The target is holo-[acyl-carrier-protein] synthase from Acidobacteriota.

Target sequence: MIVGVGHDVFEVSRMEAELRLEGPPVRDELFTQGEIAYCEAKRYPARHFAARFAAKEALFKALGTEVPRGQRWREVEICNEPTGKPTVLLHGWTGDLVRGRHIDAVLLSLSHTAELAAATVVLESREAGTPTGER

Starting minibinder sequence: DIEEYLKLAKEYKDKDPKKAEEYLEKADDFIFEGKGVTVDILFSYIRLVVQLPSFYENKDERLARKLKKLKQ

Here is the predicted structure of the unmutated complex.
């Protein structure tokens, strides 16, 4: 059953400007070293950073507004399978929360253009529960 | 209101950095809780933090302290 849905859109130019102006502090606040290495290897790093930021925000929206977020962006790590398919690896408190809610899958869809990055996160539980349409 | 704290922090960052840090600390509580935090608010906060080196140097300590309180 779907137990949460989140969506976020972020401007690539905004990410590029923030990373250029503030450099490592903004980058390190939002992204893991693995994510940084992946994105900086790309021809257009800001598009990939923006997509990952949108994915993290979409996940937090799917979990609910009452979930603490502080430094938790790095607890949500976007990875890529060899096929290029994006996946979510959860760390720390955020990982424990997802397991404690019996969420069995975190499904991620990413897309981006030169201008916009978009992400949708679907949280799925295989246990019987309340239909997600009542959110 | 986090937006008011950020506005005041920005106003004081060059005049009275210590006072700017006090307002940023109040804003940081809202950032940690995630309540009413938009993307614009988040980046405004980050931009101010990186312009106040002593406040930035303590970010890991602030986070650790707040995470301890959350476990209670």

All structures and binding outcomes described here are computed predictions, not measurements.

When V39I, F43N, L63Q and L67F are introduced into the starting binder, the first parent, the predicted complex is about as tight as before. Neither the parent nor this variant, altered in helices 3 and 4, can be placed reliably on the target, and the parent is retained.

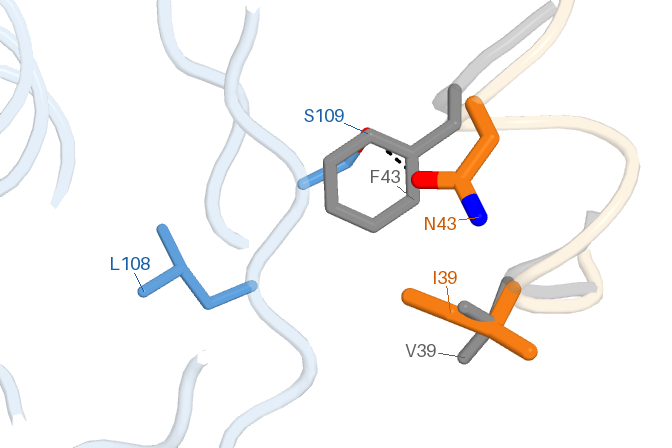
Binder substitutions F43N and V39I with target L108 and S109; close-ups show old side chains in gray, new ones in orange and target residues in blue. The close-ups each come from a single predicted structure, whose polar contacts are dashed; a bond that most other predictions lack is treated as absent in the text.

Introducing G34H in a loop with L42A, F43M and V50D in helix 3 gives a decline in predicted binding. The helix loses hydrophobic bulk and gains a charge, but no dependable contacts explain the result.

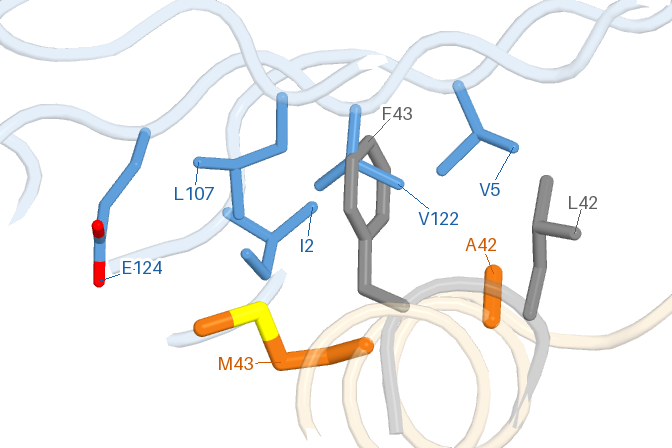
F43M and L42A with target I2, V5, L107, V122 and E124.

Predicted affinity after L42M alone is essentially unchanged. A more flexible hydrophobic side chain in helix 3 leaves the binding mode unresolved.

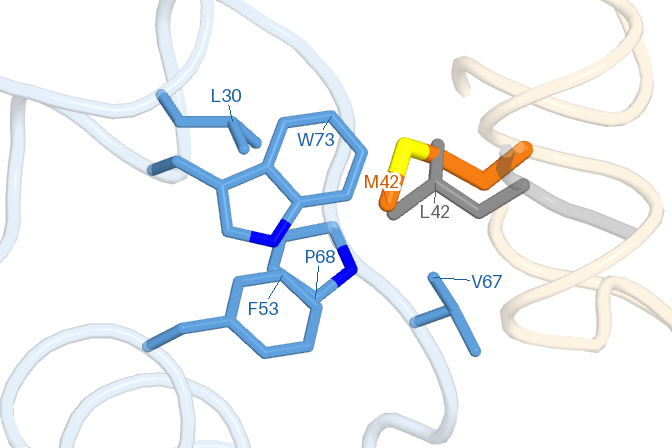
L42M with target L30, F53, V67, P68 and W73.

Modelling E33D, R47K and L70M suggests unchanged binding. These conservative substitutions in helices 2, 3 and 4 also leave the binder without a defined site.

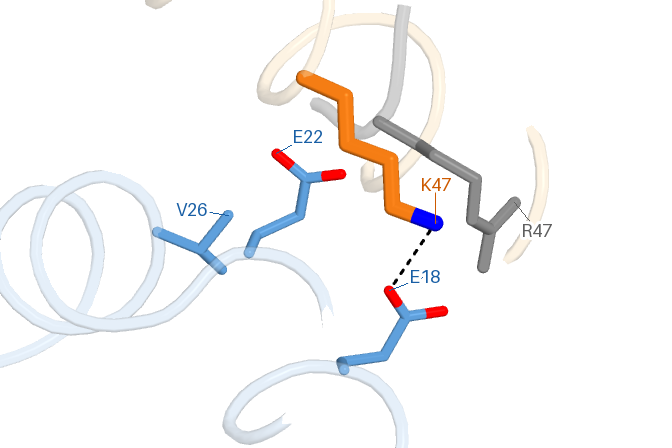
R47K with target E18, E22 and V26.

When F43E, R47Q and Q51D are introduced, the predicted complex is weaker. Helix 3 loses an aromatic ring and becomes more acidic, but its placement is too uncertain to identify a cause.

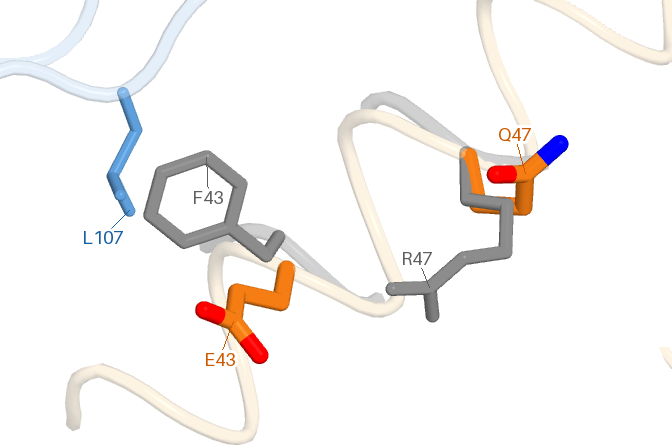
F43E and R47Q with target L107.

Introducing L63F in helix 4 gives an improvement in predicted binding. The binder now adopts a well-defined position, with F63 against target P68, Q71, R72 and W93. A flat ring probably suits the proline, arginine and tryptophan surfaces better than branched leucine does. This variant becomes the parent.

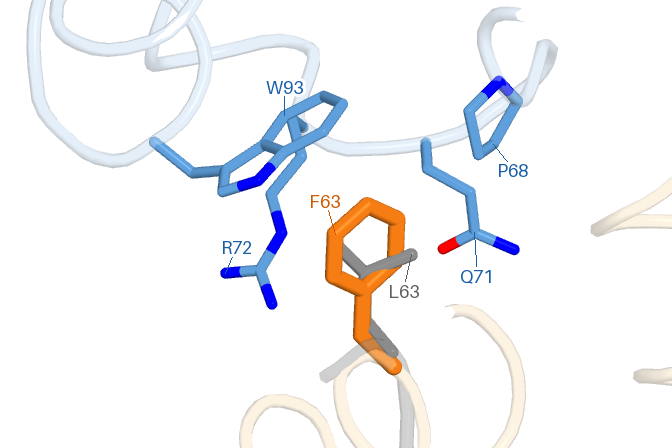
L63F with target P68, Q71, R72 and W93.

Predicted affinity after F32H in helix 2 is sharply reduced. In the parent, F32 rests on target P68 and forms a backbone-to-backbone hydrogen bond with target R69, whereas the variant has no reliable placement. Histidine offers the same backbone groups, so its smaller, more polar ring is the likely cause.

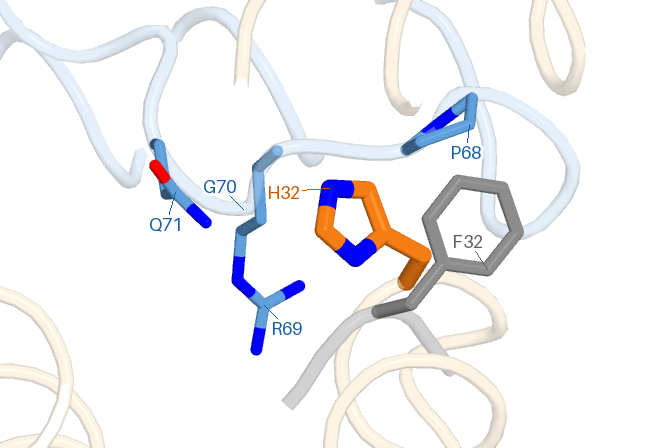
F32H with target P68, R69, G70 and Q71.

Modelling D28E, L42H, I46L and V50T suggests poorer binding. In the parent's helix 3, L42 contacts target F53 and W73, I46 contacts target V26, E29 and L30, and V50 contacts target P24, while D28 in helix 2 only grazes target Q71. The variant's binding mode is undefined, possibly because histidine and threonine make a hydrophobic face too polar.

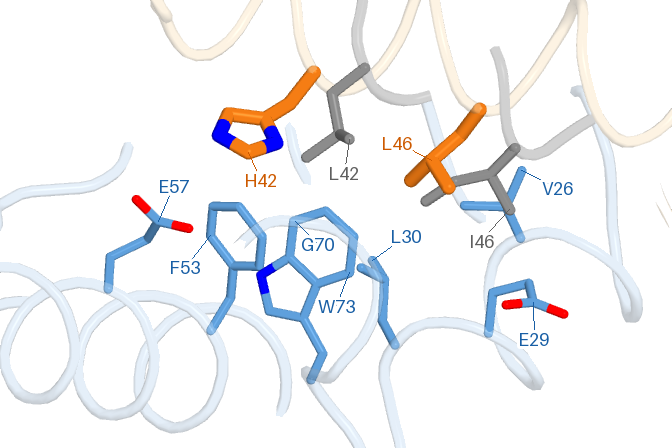
I46L and L42H with target V26, E29, L30, F53 and W73.

When D28K, V39D, L42I and K59L are introduced, the predicted complex is much weaker, and its geometry is uncertain. V39D places a charge where valine lay against target F10, and L42I reshapes the side chain facing target F53 and W73. K59L in helix 4 removes a salt bridge to target E29, although it also removes a positive charge near target R74. These effects cannot be separated.

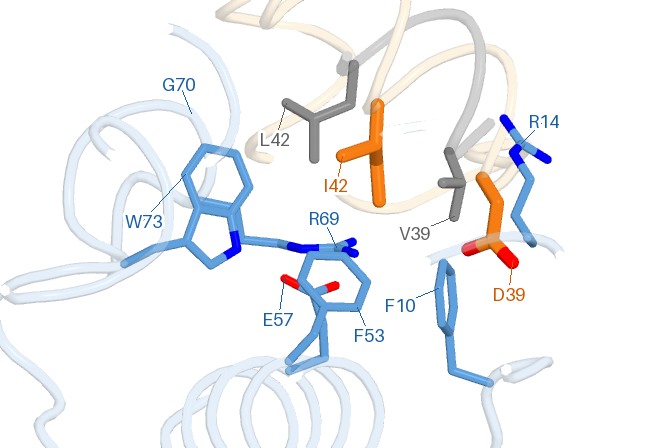
V39D and L42I with target F10, F53, E57 and W73.

Introducing V39W, Q51V and F63P gives a decline in predicted binding, again with no settled placement. Proline removes the ring at position 63 and may distort helix 4, while tryptophan may be too bulky beside target F10. The parent's Q51 has only marginal contact with target P24.

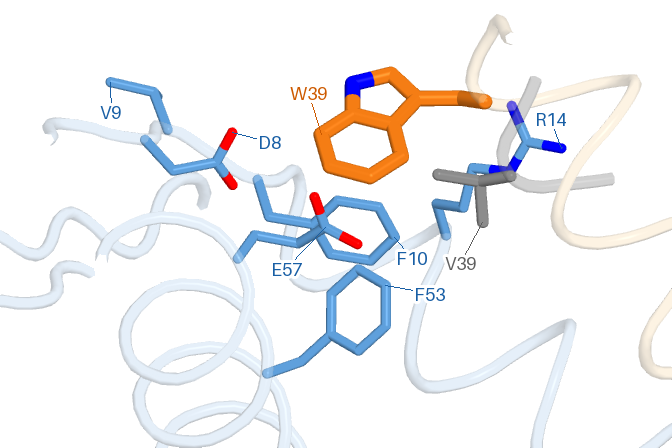
V39W with target D8, F10, F53 and E57.

Predicted affinity after V39T, L42M, S44E and R47K, all in helix 3, is greatly improved. T39 keeps valine's contact with target F10, adds packing against D8, F53 and E57, and hydrogen bonds to target D8 and K61. Threonine resembles valine in shape but carries a hydroxyl, which appears to suit this mixed aromatic and charged patch. M42 retains target W73 and exchanges F53 for E57 and R69. E44 forms a salt bridge with target R14, where serine had no consistent partner, and K47 lies against target E18 without arginine's salt bridge.

Elsewhere, binder F43 gains target M15, and binder I46 trades target V26 for W73. No single substitution can be credited, and L42M and R47K both appeared earlier in neutral variants of the starting binder. All four are carried forward with L63F in the new parent.

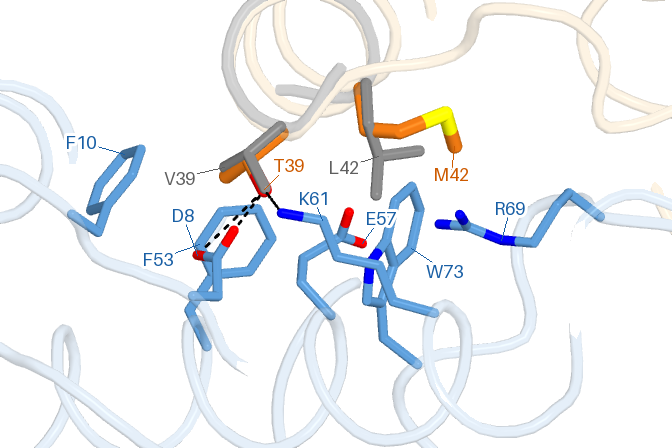
V39T and L42M with target D8, F10, F53, E57, K61, R69 and W73.

Modelling F32L, E33Y, Y56F and L70Y suggests poorer binding. L32 only skims target V67, P68 and R69, losing phenylalanine's packing and backbone hydrogen bond. In helix 4, F56 stays against target E29 but lacks the hydroxyl that bonded to it. Y70 gains packing against target E66 and P68 and a hydrogen bond to the E66 backbone, while position 33 remains in faint contact with target T65. The losses plausibly outweigh the gains.

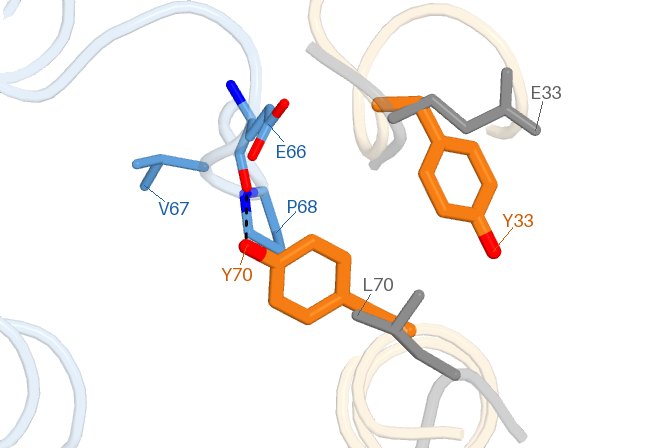
L70Y and E33Y with target E66, V67 and P68.

When F32E, D40E, M42L and F63L are introduced, the predicted complex is much weaker and no longer well defined. Both binder rings that met target P68 are gone, which is a likely cause given the single substitutions at these positions. D40E may also disturb a salt bridge to target R14, and M42L the contacts with target E57, R69 and W73.

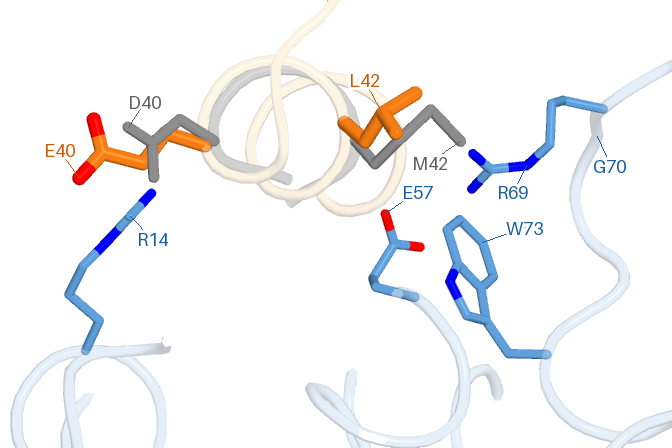
M42L and D40E with target R14, E57, R69 and W73.

Introducing Y56H gives a large decline in predicted binding. Histidine keeps a hydrogen bond to target E29 but loses tyrosine's packing against it. Binder T39 also loses its hold on target D8 and E57, although binder M42, I46 and K47 gain contacts. The shorter side chain may let the binder shift, weakening the interface well away from the substitution.

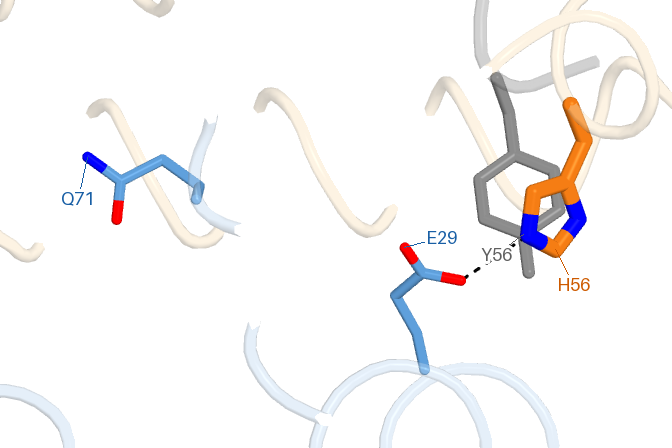
Y56H with target E29 and Q71.

Predicted affinity after F30L, Y56K and L70K is improved. K56 preserves the packing against target E29 and replaces the hydrogen bond with a salt bridge, as lysine's long chain and charged tip allow. K70 hydrogen bonds to the backbone of target E66, where leucine only brushed target P68. Position 30 in helix 2 has no persistent target contact before or after. Binder Y45 and V49 gain contacts with target W73 and Q71, respectively, while binder F32 loses its backbone bond to target R69. The lysines are plausible contributors, though neither is tested alone, and this variant becomes the parent.

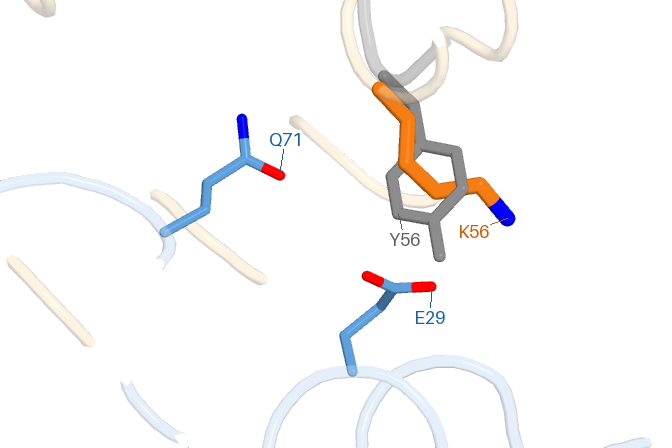
Y56K with target E29 and Q71.

Modelling F63N suggests much poorer binding. Asparagine gives up the ring's contacts with target P68, R72 and W93 and scarcely reaches Q71. The salt bridge from binder D60 to target R72 also disappears, so the ring may help hold that arginine in place.

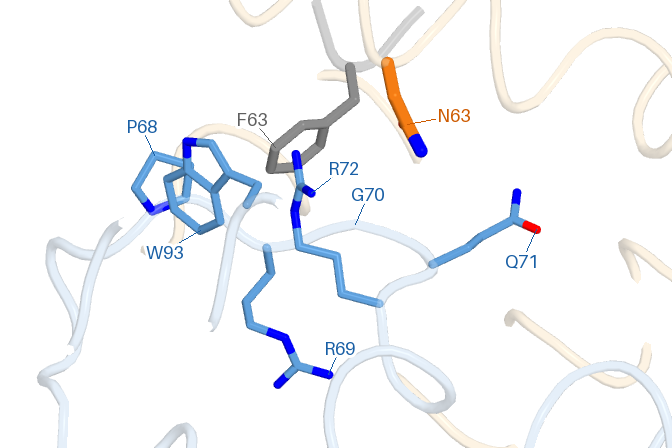
F63N with target P68, Q71, R72 and W93.

When I31L, F63I and L67T are introduced, the predicted complex is much weaker. I63 retains only target R72, and T67 loses leucine's contact with target W93. The salt bridges from binder K59 to target E29 and from binder D60 to target R72 are also lost, which suggests that helix 4 loosens. In helix 2, L31 stays against target R69 and adds a backbone hydrogen bond to it, apparently too little to compensate.

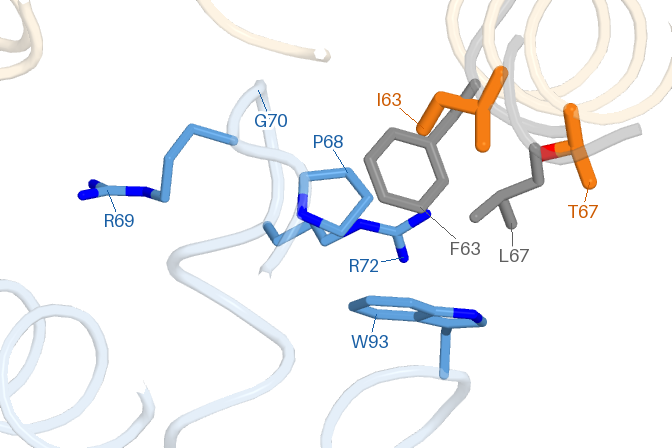
F63I and L67T with target P68, R72 and W93.

Introducing F32Y, F55Q and K70N gives a large decline in predicted binding. Y32 keeps target P68 and regains the backbone bond to R69, but the shorter N70 loses the bond to target E66. Q55 loses a glancing contact with target Q71, and binder K56 no longer lies against target E29. These modest changes do not fully explain the size of the decline.

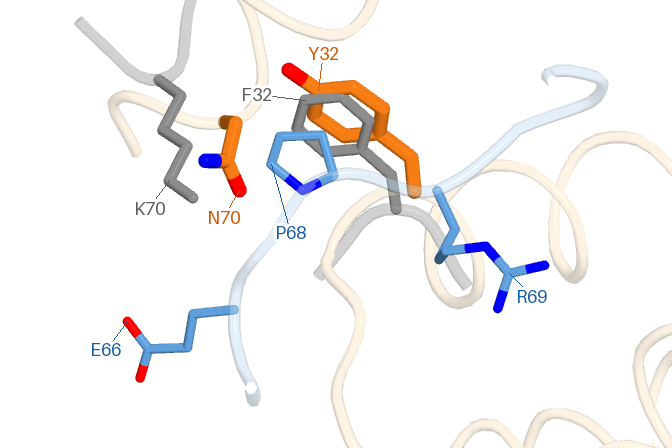
F32Y and K70N with target E66, P68 and R69.

The best design overall carries F30L, V39T, L42M, S44E, R47K, Y56K, L63F and L70K. It is predicted to bind far better than the starting binder, through a confidently modelled interface.

Final sequence: DIEEYLKLAKEYKDKDPKKAEEYLEKADDLIFEGKGVTTDIMFEYIKLVVQLPSFKENKDERFARKLKKKKQ

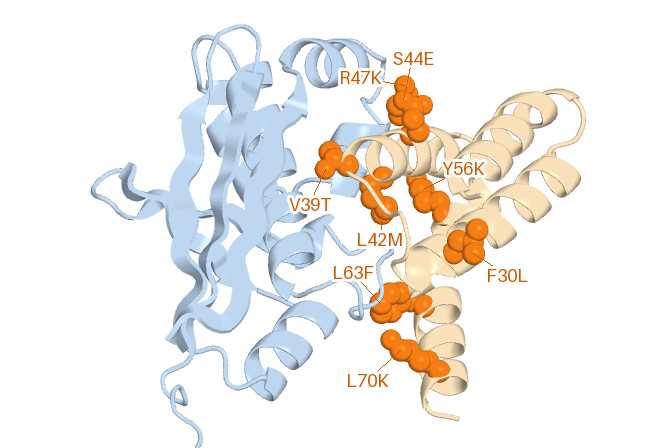
The final complex, with the target in pale blue, the binder in pale orange and side chains that differ from the start as orange spheres.

The predictions favor phenylalanine at binder position 63, against target P68, R72 and W93, and at position 32, against target P68. Single substitutions support both choices. Nearby, binder L67 covers target W93 and binder I31 meets target R69. Position 56 appears to need a side chain that both lies against target E29 and bonds to it, as lysine and tyrosine do.

Along helix 3, where the evidence comes mainly from grouped substitutions, the predictions favor a small hydroxyl-bearing residue at 39 for target D8 and K61. Beside it, binder M42, F43, Y45, I46 and V50 form a largely hydrophobic face over target F10, M15, V26, L30, F53 and W73. Polar partners surround this core: binder D40 and E44 for target R14, binder K56 and K59 for target E29, binder D60 for target R72, and binder K70 for the target E66 backbone.

The predictions disfavor smaller or polar replacements at binder positions 32 and 63, histidine at 56 and, less certainly, charged or bulky residues at 39 and polar residues on the hydrophobic face. Hydrogen bonds that are kept or added while packing is lost do not preserve predicted binding in these variants.